User: A phenylalanine flanked by two glutamates sits on a strand of my target, the Bacillota ribosomal processing cysteine protease Prp. How does this nanobody meet it?

Target sequence: MTEVVLFRDTEHNIVGYVAEGHSGYGEHGEDIVCAAISVLTQTALLSLNRVCEIREKDIEFELEDGYIRAMLSGDIEAEAREKANIVLGSMTVGLESVAEQYPDFITLKYREVD

Starting nanobody: QVQLQESGGGLVQAGGSLRLSCAASGNIFNIVYMGWYRQAPGKERELVAGIIRLFGTNYADSVKGRFTISRDNAKNTVYLQMNSLKPEDTAVYYCAVAKRYSRSDPEKYAYWGQGTQVTVSS

Predicted starting complex, target first:
């Protein structure tokens, strides 16, 4: 069971996320869902830097096998923030689709910040 | 539960080169961070170079263009190639690895080696 928490600002844009699940020894069958969540969340983090051009220092993140946390800082330039909203929105669509199709393998939660 | 063996330190003249090695053993599955740190006498330990899974390599400004960090996954070994060495590079160099990486505190979950002395004479 993988738990994903999406953090939203007062304008309902995603500002961060936490995904954590089973250890790196996932069971057959569960590996497909864990891999999908991993690709969605890891690609989003990389894209904040490589696509949105947000500097690595302006992204607070932690990484471990089966765990990822990413949070944007408040000092991000407006144009880069608009790109981040699109990238994180796309990740959210993917995560919602996985959660709808595989409700026994993923819990998706939302939290407001600020 | 993770053991690190550093090697490759020594005495070298300014302008010379050294290659440090750090072999990891024990419970080394799922290492996400490997780094080299150094501590000169009377100074605080500082990051020299790191490899973060997903993000790749990063370097201290003082060593950019002169030092290269690399990893051999088959040998579970991280290297630090040090070129164009200067007397101010003189320090004990420490290898660090971690199964969890925090951007705000990279050392938080690190396992450390014993250190290897690098001395650069003028």
């Amino acid at each position: 069971m993988t738990e994903v928490v999406l953090f939203r600002d007062t304008e309902h844009n995603i500002v961060g996320y936490v995904a954590e699940g089973h250890s790196g020894y996932g069971e057959h069958g569960e590996d497909i869902v864990c891999a999908a969540i991993s690709v969605l969340t890891q690609t989003a983090l990389l894209s904040l830097n490589r696509v949105c051009e947000i500097r690595e220092k302006d992204i607070e993140f932690e990484l471990e096998d089966g765990y990822i946390r990413a949070m944007l800082s408040g000092d991000i330039e407006a144009e880069a923030r608009e790109k981040a909203n699109i990238v994180l929105g796309s990740m959210t669509v993917g995560l919602e689709s996985v959660a709808e199709q595989y409700p026994d393998f993923i819990t998706l939660k939302y939290r407001e910040v600020d | 539960q993770v053991q690190l063996q550093e090697s490759g330190g020594g005495l070298v003249q300014a302008g010379g080169s050294l290659r440090l090695s750090c072999a990891a053993s024990g419970n080394i599955f799922n290492i996400v961070y490997m780094g080299w740190y150094r501590q000169a006498p009377g100074k605080e330990r500082e990051l020299v170079a790191g490899i973060i899974r997903l993000f790749g390599t990063n370097y201290a400004d003082s060593v950019k263009g002169r030092f290269t960090i690399s990893r051999d996954n088959a040998k579970n070994t991280v290297y630090l190639q040090m070129n164009s060495l200067k007397p101010e590079d003189t320090a004990v160099y420490y290898c660090a690895v971690a199964k969890r990486y925090s951007r705000s505190d990279p050392e938080k979950y690190a396992y450390w080696g014993q250190g290897t002395q690098v001395t650069v004479s003028s």

Model: The nanobody's CDR3 runs along that strand, from Glu60 past Phe61 to Glu64, while CDR2 reaches a helix bearing the target's Leu45, Leu46 and Asn49. Numbering is sequential along each chain, with no antibody scheme. All structures and binding outcomes here are computed predictions, not measurements.

User: What happens with F55Y and R103S together?

Model: The binder's Phe55, in CDR2, rests against the target's Leu45, Asn49, Glu56 and Phe61. Arg103, in CDR3, touches Lys57 and Phe61 and pairs backbones with Phe61. This mutant is expected to enhance affinity and becomes the running best. Tyr55 contacts Leu45, Leu46 and Phe61 and gains a backbone hydrogen bond to Arg50, while Ser103 adds a hydrogen bond to Phe61's backbone. The new bonds may outweigh packing lost at the binder's Leu54, though this mutant alone cannot apportion the credit.

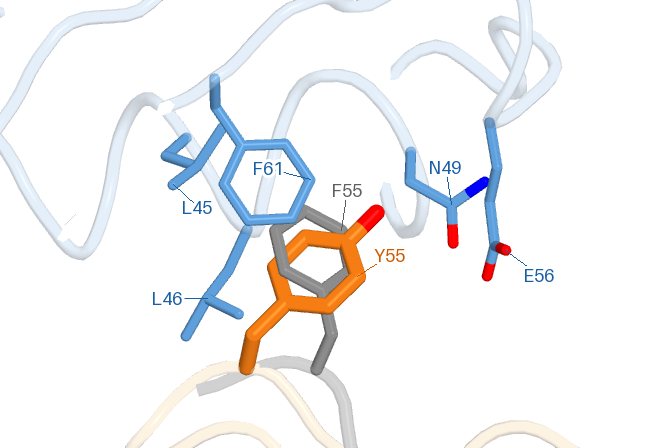
F55Y, with the old side chain gray, the new one orange, and the target's Leu45, Leu46, Asn49, Glu56 and Phe61 blue. Throughout, dashed lines are the polar contacts of just the one model drawn; the discussion ignores those that don't recur across predictions.

User: What about I52M?

Model: Ile52, in CDR2, only grazes the target's Phe61 and Leu63. The substitution is expected to reduce affinity. Methionine packs against both and the binder's Leu54 regains its contacts, but Tyr55 loses its bond to Arg50. The longer side chain may shift the loop.

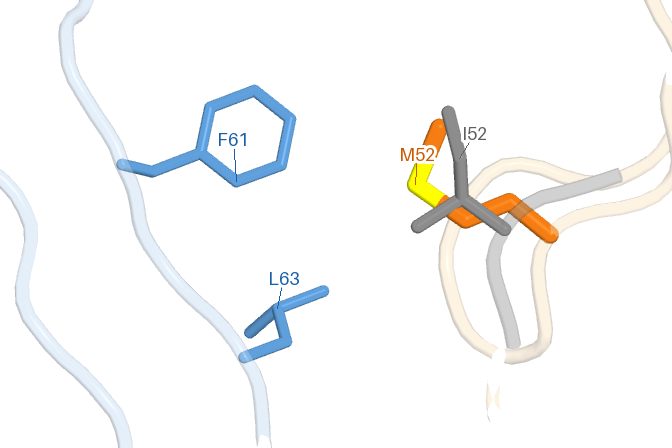
I52M beside the target's Phe61 and Leu63.

User: And restoring arginine with S103R?

Model: Ser103 touches the target's Phe61 and makes two hydrogen bonds to its backbone. Going back is expected to reduce affinity. Arginine keeps the packing and the backbone pairing but lacks serine's extra bond, which suggests that the small hydroxyl earns its place.

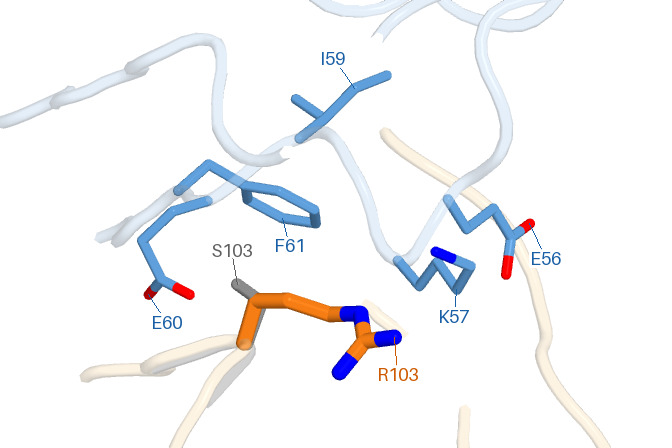
S103R near the target's Glu56, Lys57, Glu60 and Phe61.

User: How does Y101D with S103W fare?

Model: Tyr101, in CDR3, lies against the target's Phe61 and pairs backbones with Leu63, while Ser103 bonds to Phe61. A large reduction in affinity is expected. The mutant has no reliable pose, so its contacts are unknown. An acid near the target's glutamates or a bulky indole could each be responsible.

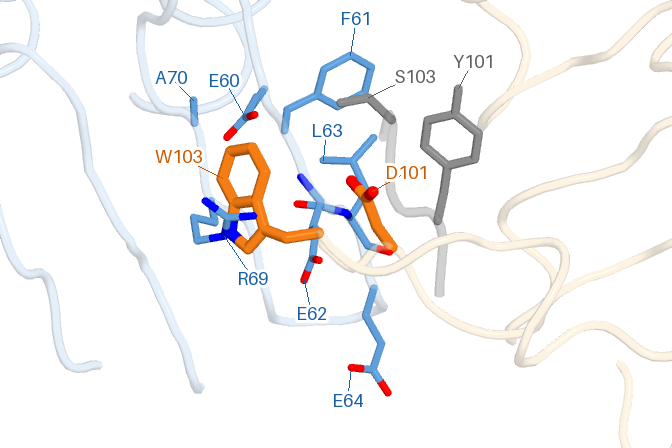
Y101D and S103W overlaid on the earlier pose, along the target's Glu60 to Glu64.

User: Suppose I combine I52V and S102L.

Model: Ile52 brushes the target's Phe61 and Leu63, and Ser102, in CDR3, touches and hydrogen-bonds to Glu62. The pair is expected to reduce affinity sharply. No trustworthy placement emerges. Leucine cannot supply serine's bond, but the valine might also contribute.

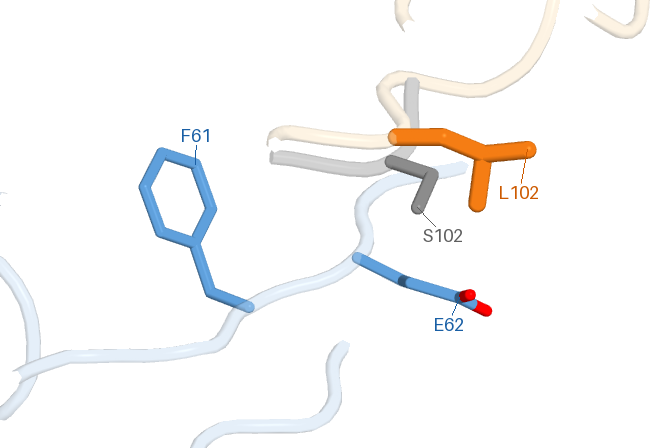
S102L from the double mutant, overlaid on the earlier pose by the target's Phe61 and Glu62.

User: What does S102L do alone?

Model: It replaces the same partner of the target's Glu62, leaving Ile52 intact. Affinity is again expected to fall steeply, and the pose is uncertain. Leucine therefore suffices for the loss, probably because it puts a larger, nonpolar group against a carboxylate.

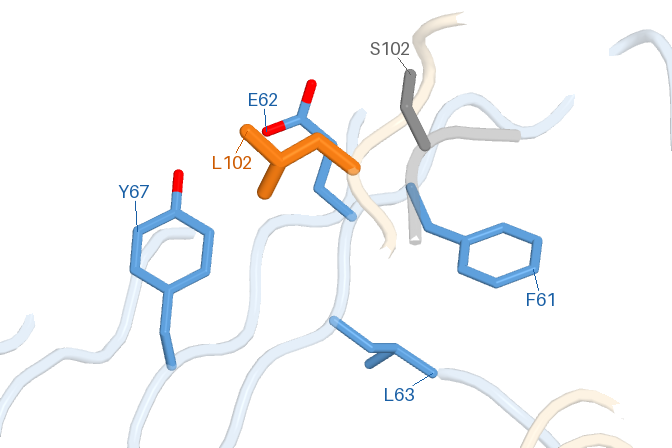
S102L overlaid on the earlier pose, near the target's Phe61, Glu62, Leu63 and Tyr67.

User: How about Y101V with S102M?

Model: These replace the ring on the target's Phe61 and the hydroxyl bonded to Glu62. Together they are expected to reduce affinity greatly. With no dependable pose, I can only infer that losing neighboring contacts loosens CDR3's hold on the strand.

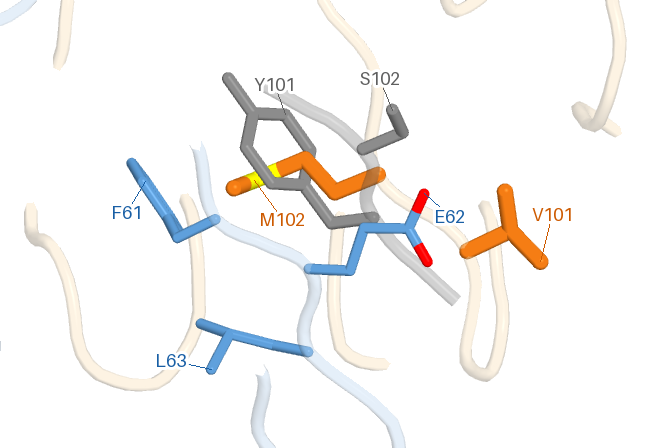
Y101V and S102M overlaid on the earlier pose, by the target's Phe61, Glu62 and Leu63.

User: The strand is acidic. What about Y101K?

Model: Tyr101's own partners on the target are the hydrophobic Phe61 and Leu63. Lysine is expected to reduce affinity heavily. Its placement is unresolved, but a flexible, charged chain seems a poor stand-in for a ring here, despite the nearby glutamates.

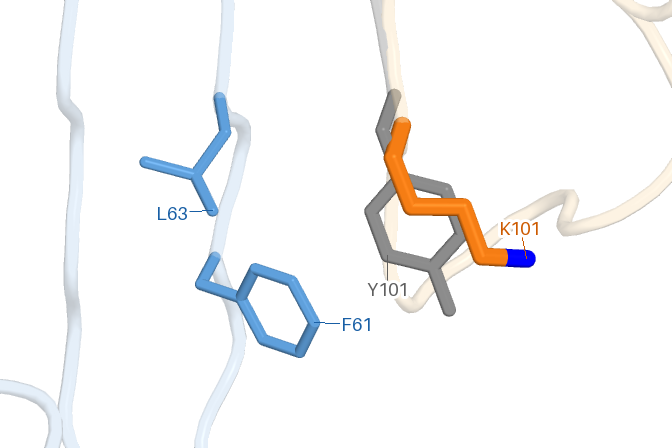
Y101K with the target's Phe61 and Leu63.

User: What comes of Y55A plus R100I?

Model: Tyr55 contacts the target's Leu45, Leu46, Phe61 and Arg50. Arg100, in CDR3, forms salt bridges with Glu62 and Glu64 and leans on Glu64 and Tyr67. This mutant is expected to reduce affinity by a wide margin. Ala55 reaches only Phe61, and Ile100 only Glu64. Both the helix contacts and the salt bridges vanish, and either loss could dominate.

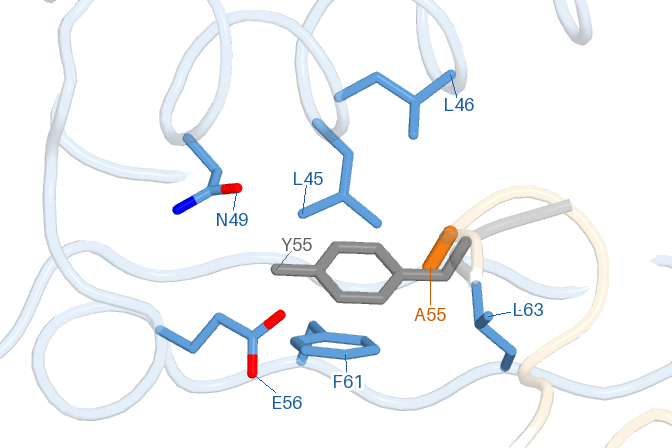
Y55A facing the target's Leu45, Leu46, Asn49, Glu56, Phe61 and Leu63.

User: And an uncharged side chain, as in Y101N?

Model: Again the ring lying on the target's Phe61 is replaced. The expected result is a severe reduction in affinity, with no credible pose. Charge alone thus seems not to explain the lysine result, since neither residue offers tyrosine's broad, flat surface.

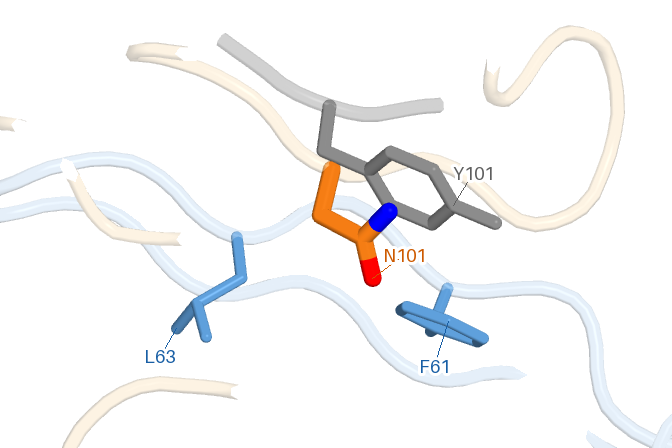
Y101N next to the target's Phe61 and Leu63.

User: What about Y101V by itself?

Model: Tyr101 provides both packing on the target's Phe61 and backbone pairing with Leu63. Valine is expected to reduce affinity, though less than lysine or asparagine. It keeps the pairing and touches Leu63, but misses Phe61. The binder's Ser102 also loses its bond to Glu62, and Val32 its contact with Glu64. A hydrophobic, strand-favoring residue apparently fills the role in part.

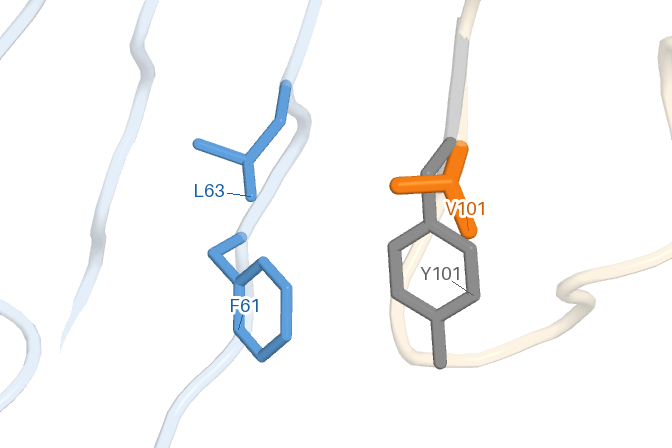
Y101V alongside the target's Phe61 and Leu63.

User: How does Y55W compare?

Model: Tyr55 sits against the target's Leu45, Leu46 and Phe61, with a backbone hydrogen bond to Arg50. Tryptophan is expected to enhance affinity, and this mutant becomes the running best. Trp55 keeps that bond and spans Leu45, Asn49, Glu56 and Phe61, while the binder's Leu54 recovers Leu46 and Leu63. The larger ring probably fills the space between helix and strand more fully.

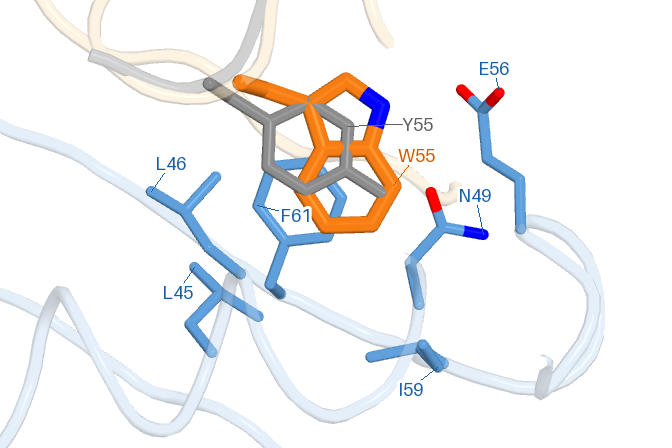
Y55W among the target's Leu45, Leu46, Asn49, Glu56, Ile59 and Phe61.

User: What do N30R and W55F do together?

Model: Asn30, in CDR1, touches the target's loop residue Asp65, and Trp55 makes the contacts just described. The combination is expected to reduce affinity. Arg30 gains a salt bridge to Asp65, while Phe55 keeps the same packing partners but loses the Arg50 bond. That loss may outweigh the bridge, although neither substitution is isolated here.

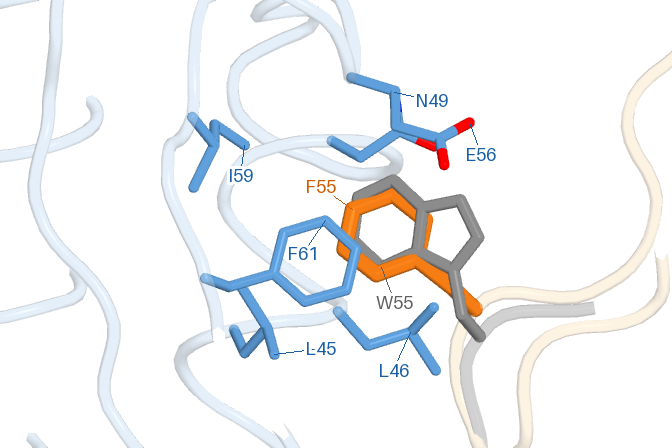
W55F amid the target's Leu45, Leu46, Asn49, Glu56, Ile59 and Phe61.

User: What if Y101G removes that side chain entirely?

Model: Tyr101 still lies on the target's Phe61 and pairs with Leu63. Glycine is expected to reduce affinity drastically. The backbone pairing survives, but the binder's Ser102 leaves Glu62 and Arg100 leaves Tyr67. New contacts from Ile52 to Phe61 and Leu54 to Arg50 do not compensate. The ring likely steadies its CDR3 neighbors as well as covering Phe61.

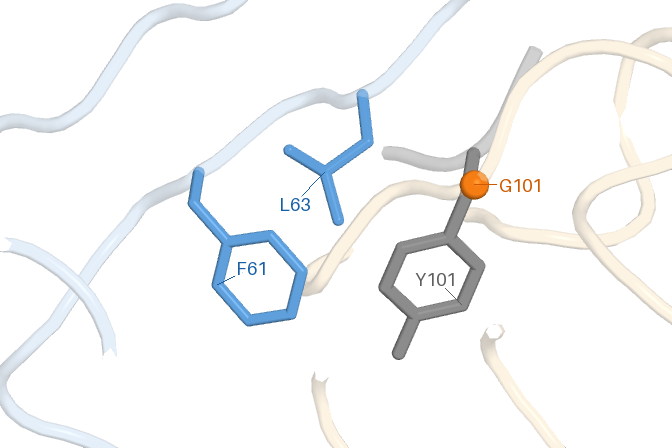
Y101G opposite the target's Phe61 and Leu63.

User: And R53H?

Model: Arg53, in CDR2, just skims the target's Leu63, Glu64 and Asp65. Affinity is expected to stay about the same, so the running best stands. Histidine only grazes Leu63, and arginine probably had little to lose at this margin.

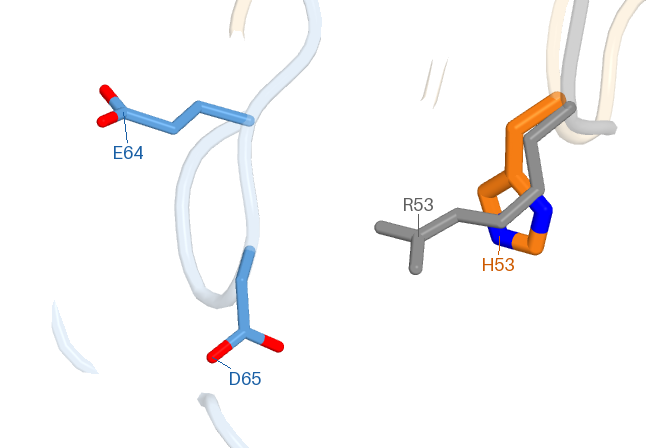
R53H near the target's Glu64 and Asp65.

User: What does N58D do?

Model: Asn58, also in CDR2, makes glancing contact with the target's Glu56. The substitution is expected to leave affinity essentially unchanged and is not carried forward. Aspartate brings like charges close, but water may screen them at the edge of the interface.

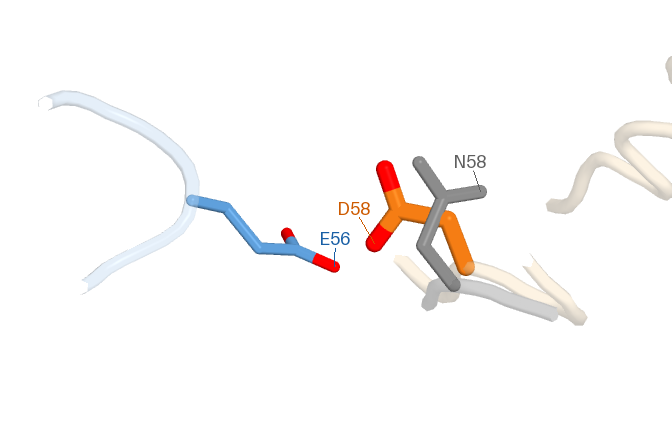
N58D beside the target's Glu56.

User: How about S102A with S103V?

Model: Ser102 hydrogen-bonds to the target's Glu62, and Ser103 to the backbone of Phe61. Replacing both is expected to reduce affinity. Ala102 still touches Glu62, and Val103 keeps the backbone pairing while contacting Glu56, Glu60 and Phe61. The added packing seemingly cannot make up for two missing hydroxyls, whose separate shares are unclear.

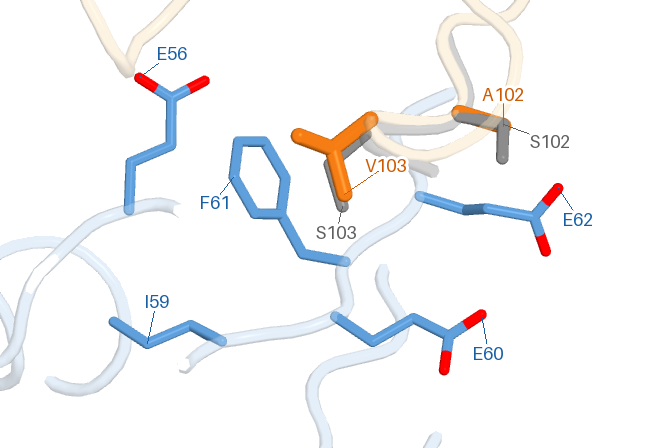
S102A and S103V by the target's Glu56, Ile59, Glu60, Phe61 and Glu62.

User: What about I52F?

Model: Ile52 has only slight contact with the target's Phe61 and Leu63. Phenylalanine is expected to reduce affinity substantially. It packs against both, Arg53 gains a salt bridge to Asp65, and Trp55 trades Glu56 for Leu46, but the binder's Leu54 loses Leu46 and Leu63. As with methionine, filling this gap may displace the rest of CDR2, though the contacts do not fully explain so large a drop.

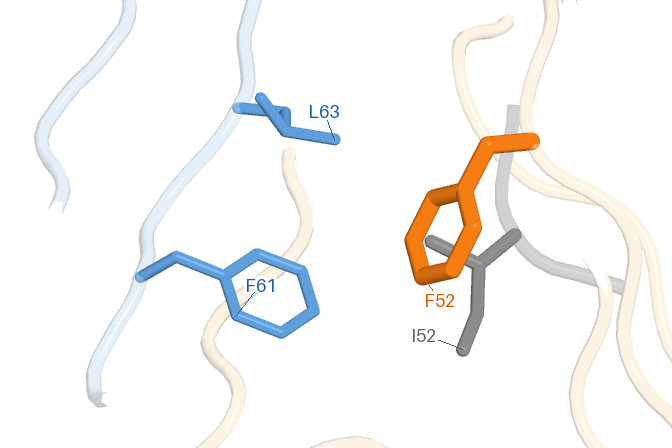
I52F against the target's Phe61 and Leu63.

User: Which design is best overall, and what does this target want?

Model: The best carries F55W and R103S relative to the start. It is expected to enhance affinity, and its interface is modelled with confidence.

Final nanobody: QVQLQESGGGLVQAGGSLRLSCAASGNIFNIVYMGWYRQAPGKERELVAGIIRLWGTNYADSVKGRFTISRDNAKNTVYLQMNSLKPEDTAVYYCAVAKRYSSSDPEKYAYWGQGTQVTVSS

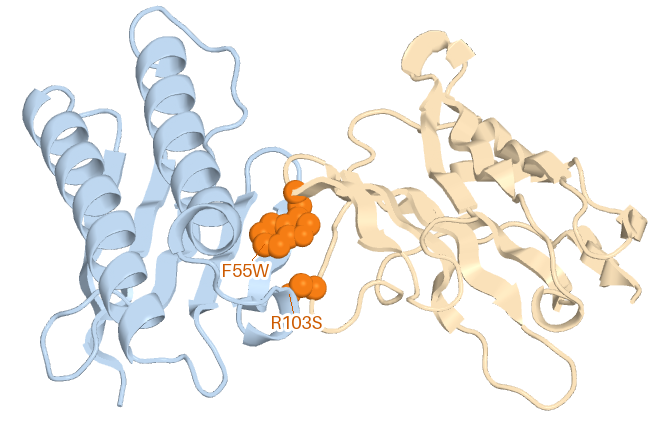
The whole final complex, with the target pale blue, the binder pale orange, and side chains that differ from the start as orange spheres.

The predictions favor a CDR3 that pairs backbones with the target's Phe61 and Leu63, with tyrosine at binder position 101 covering Phe61 and small hydroxyl side chains at 102 and 103 bonding to Glu62 and the Phe61 backbone. Arg100 complements Glu62 and Glu64, though it is never changed alone. In CDR2, they favor a large aromatic at 55, with tryptophan ahead of tyrosine, beside Leu54 on the helix.

Positions 53 and 58 tolerate the substitutions tried. The predictions argue against methionine or phenylalanine at 52, bulky nonpolar residues at 102, arginine at 103, and giving up the ring at 101.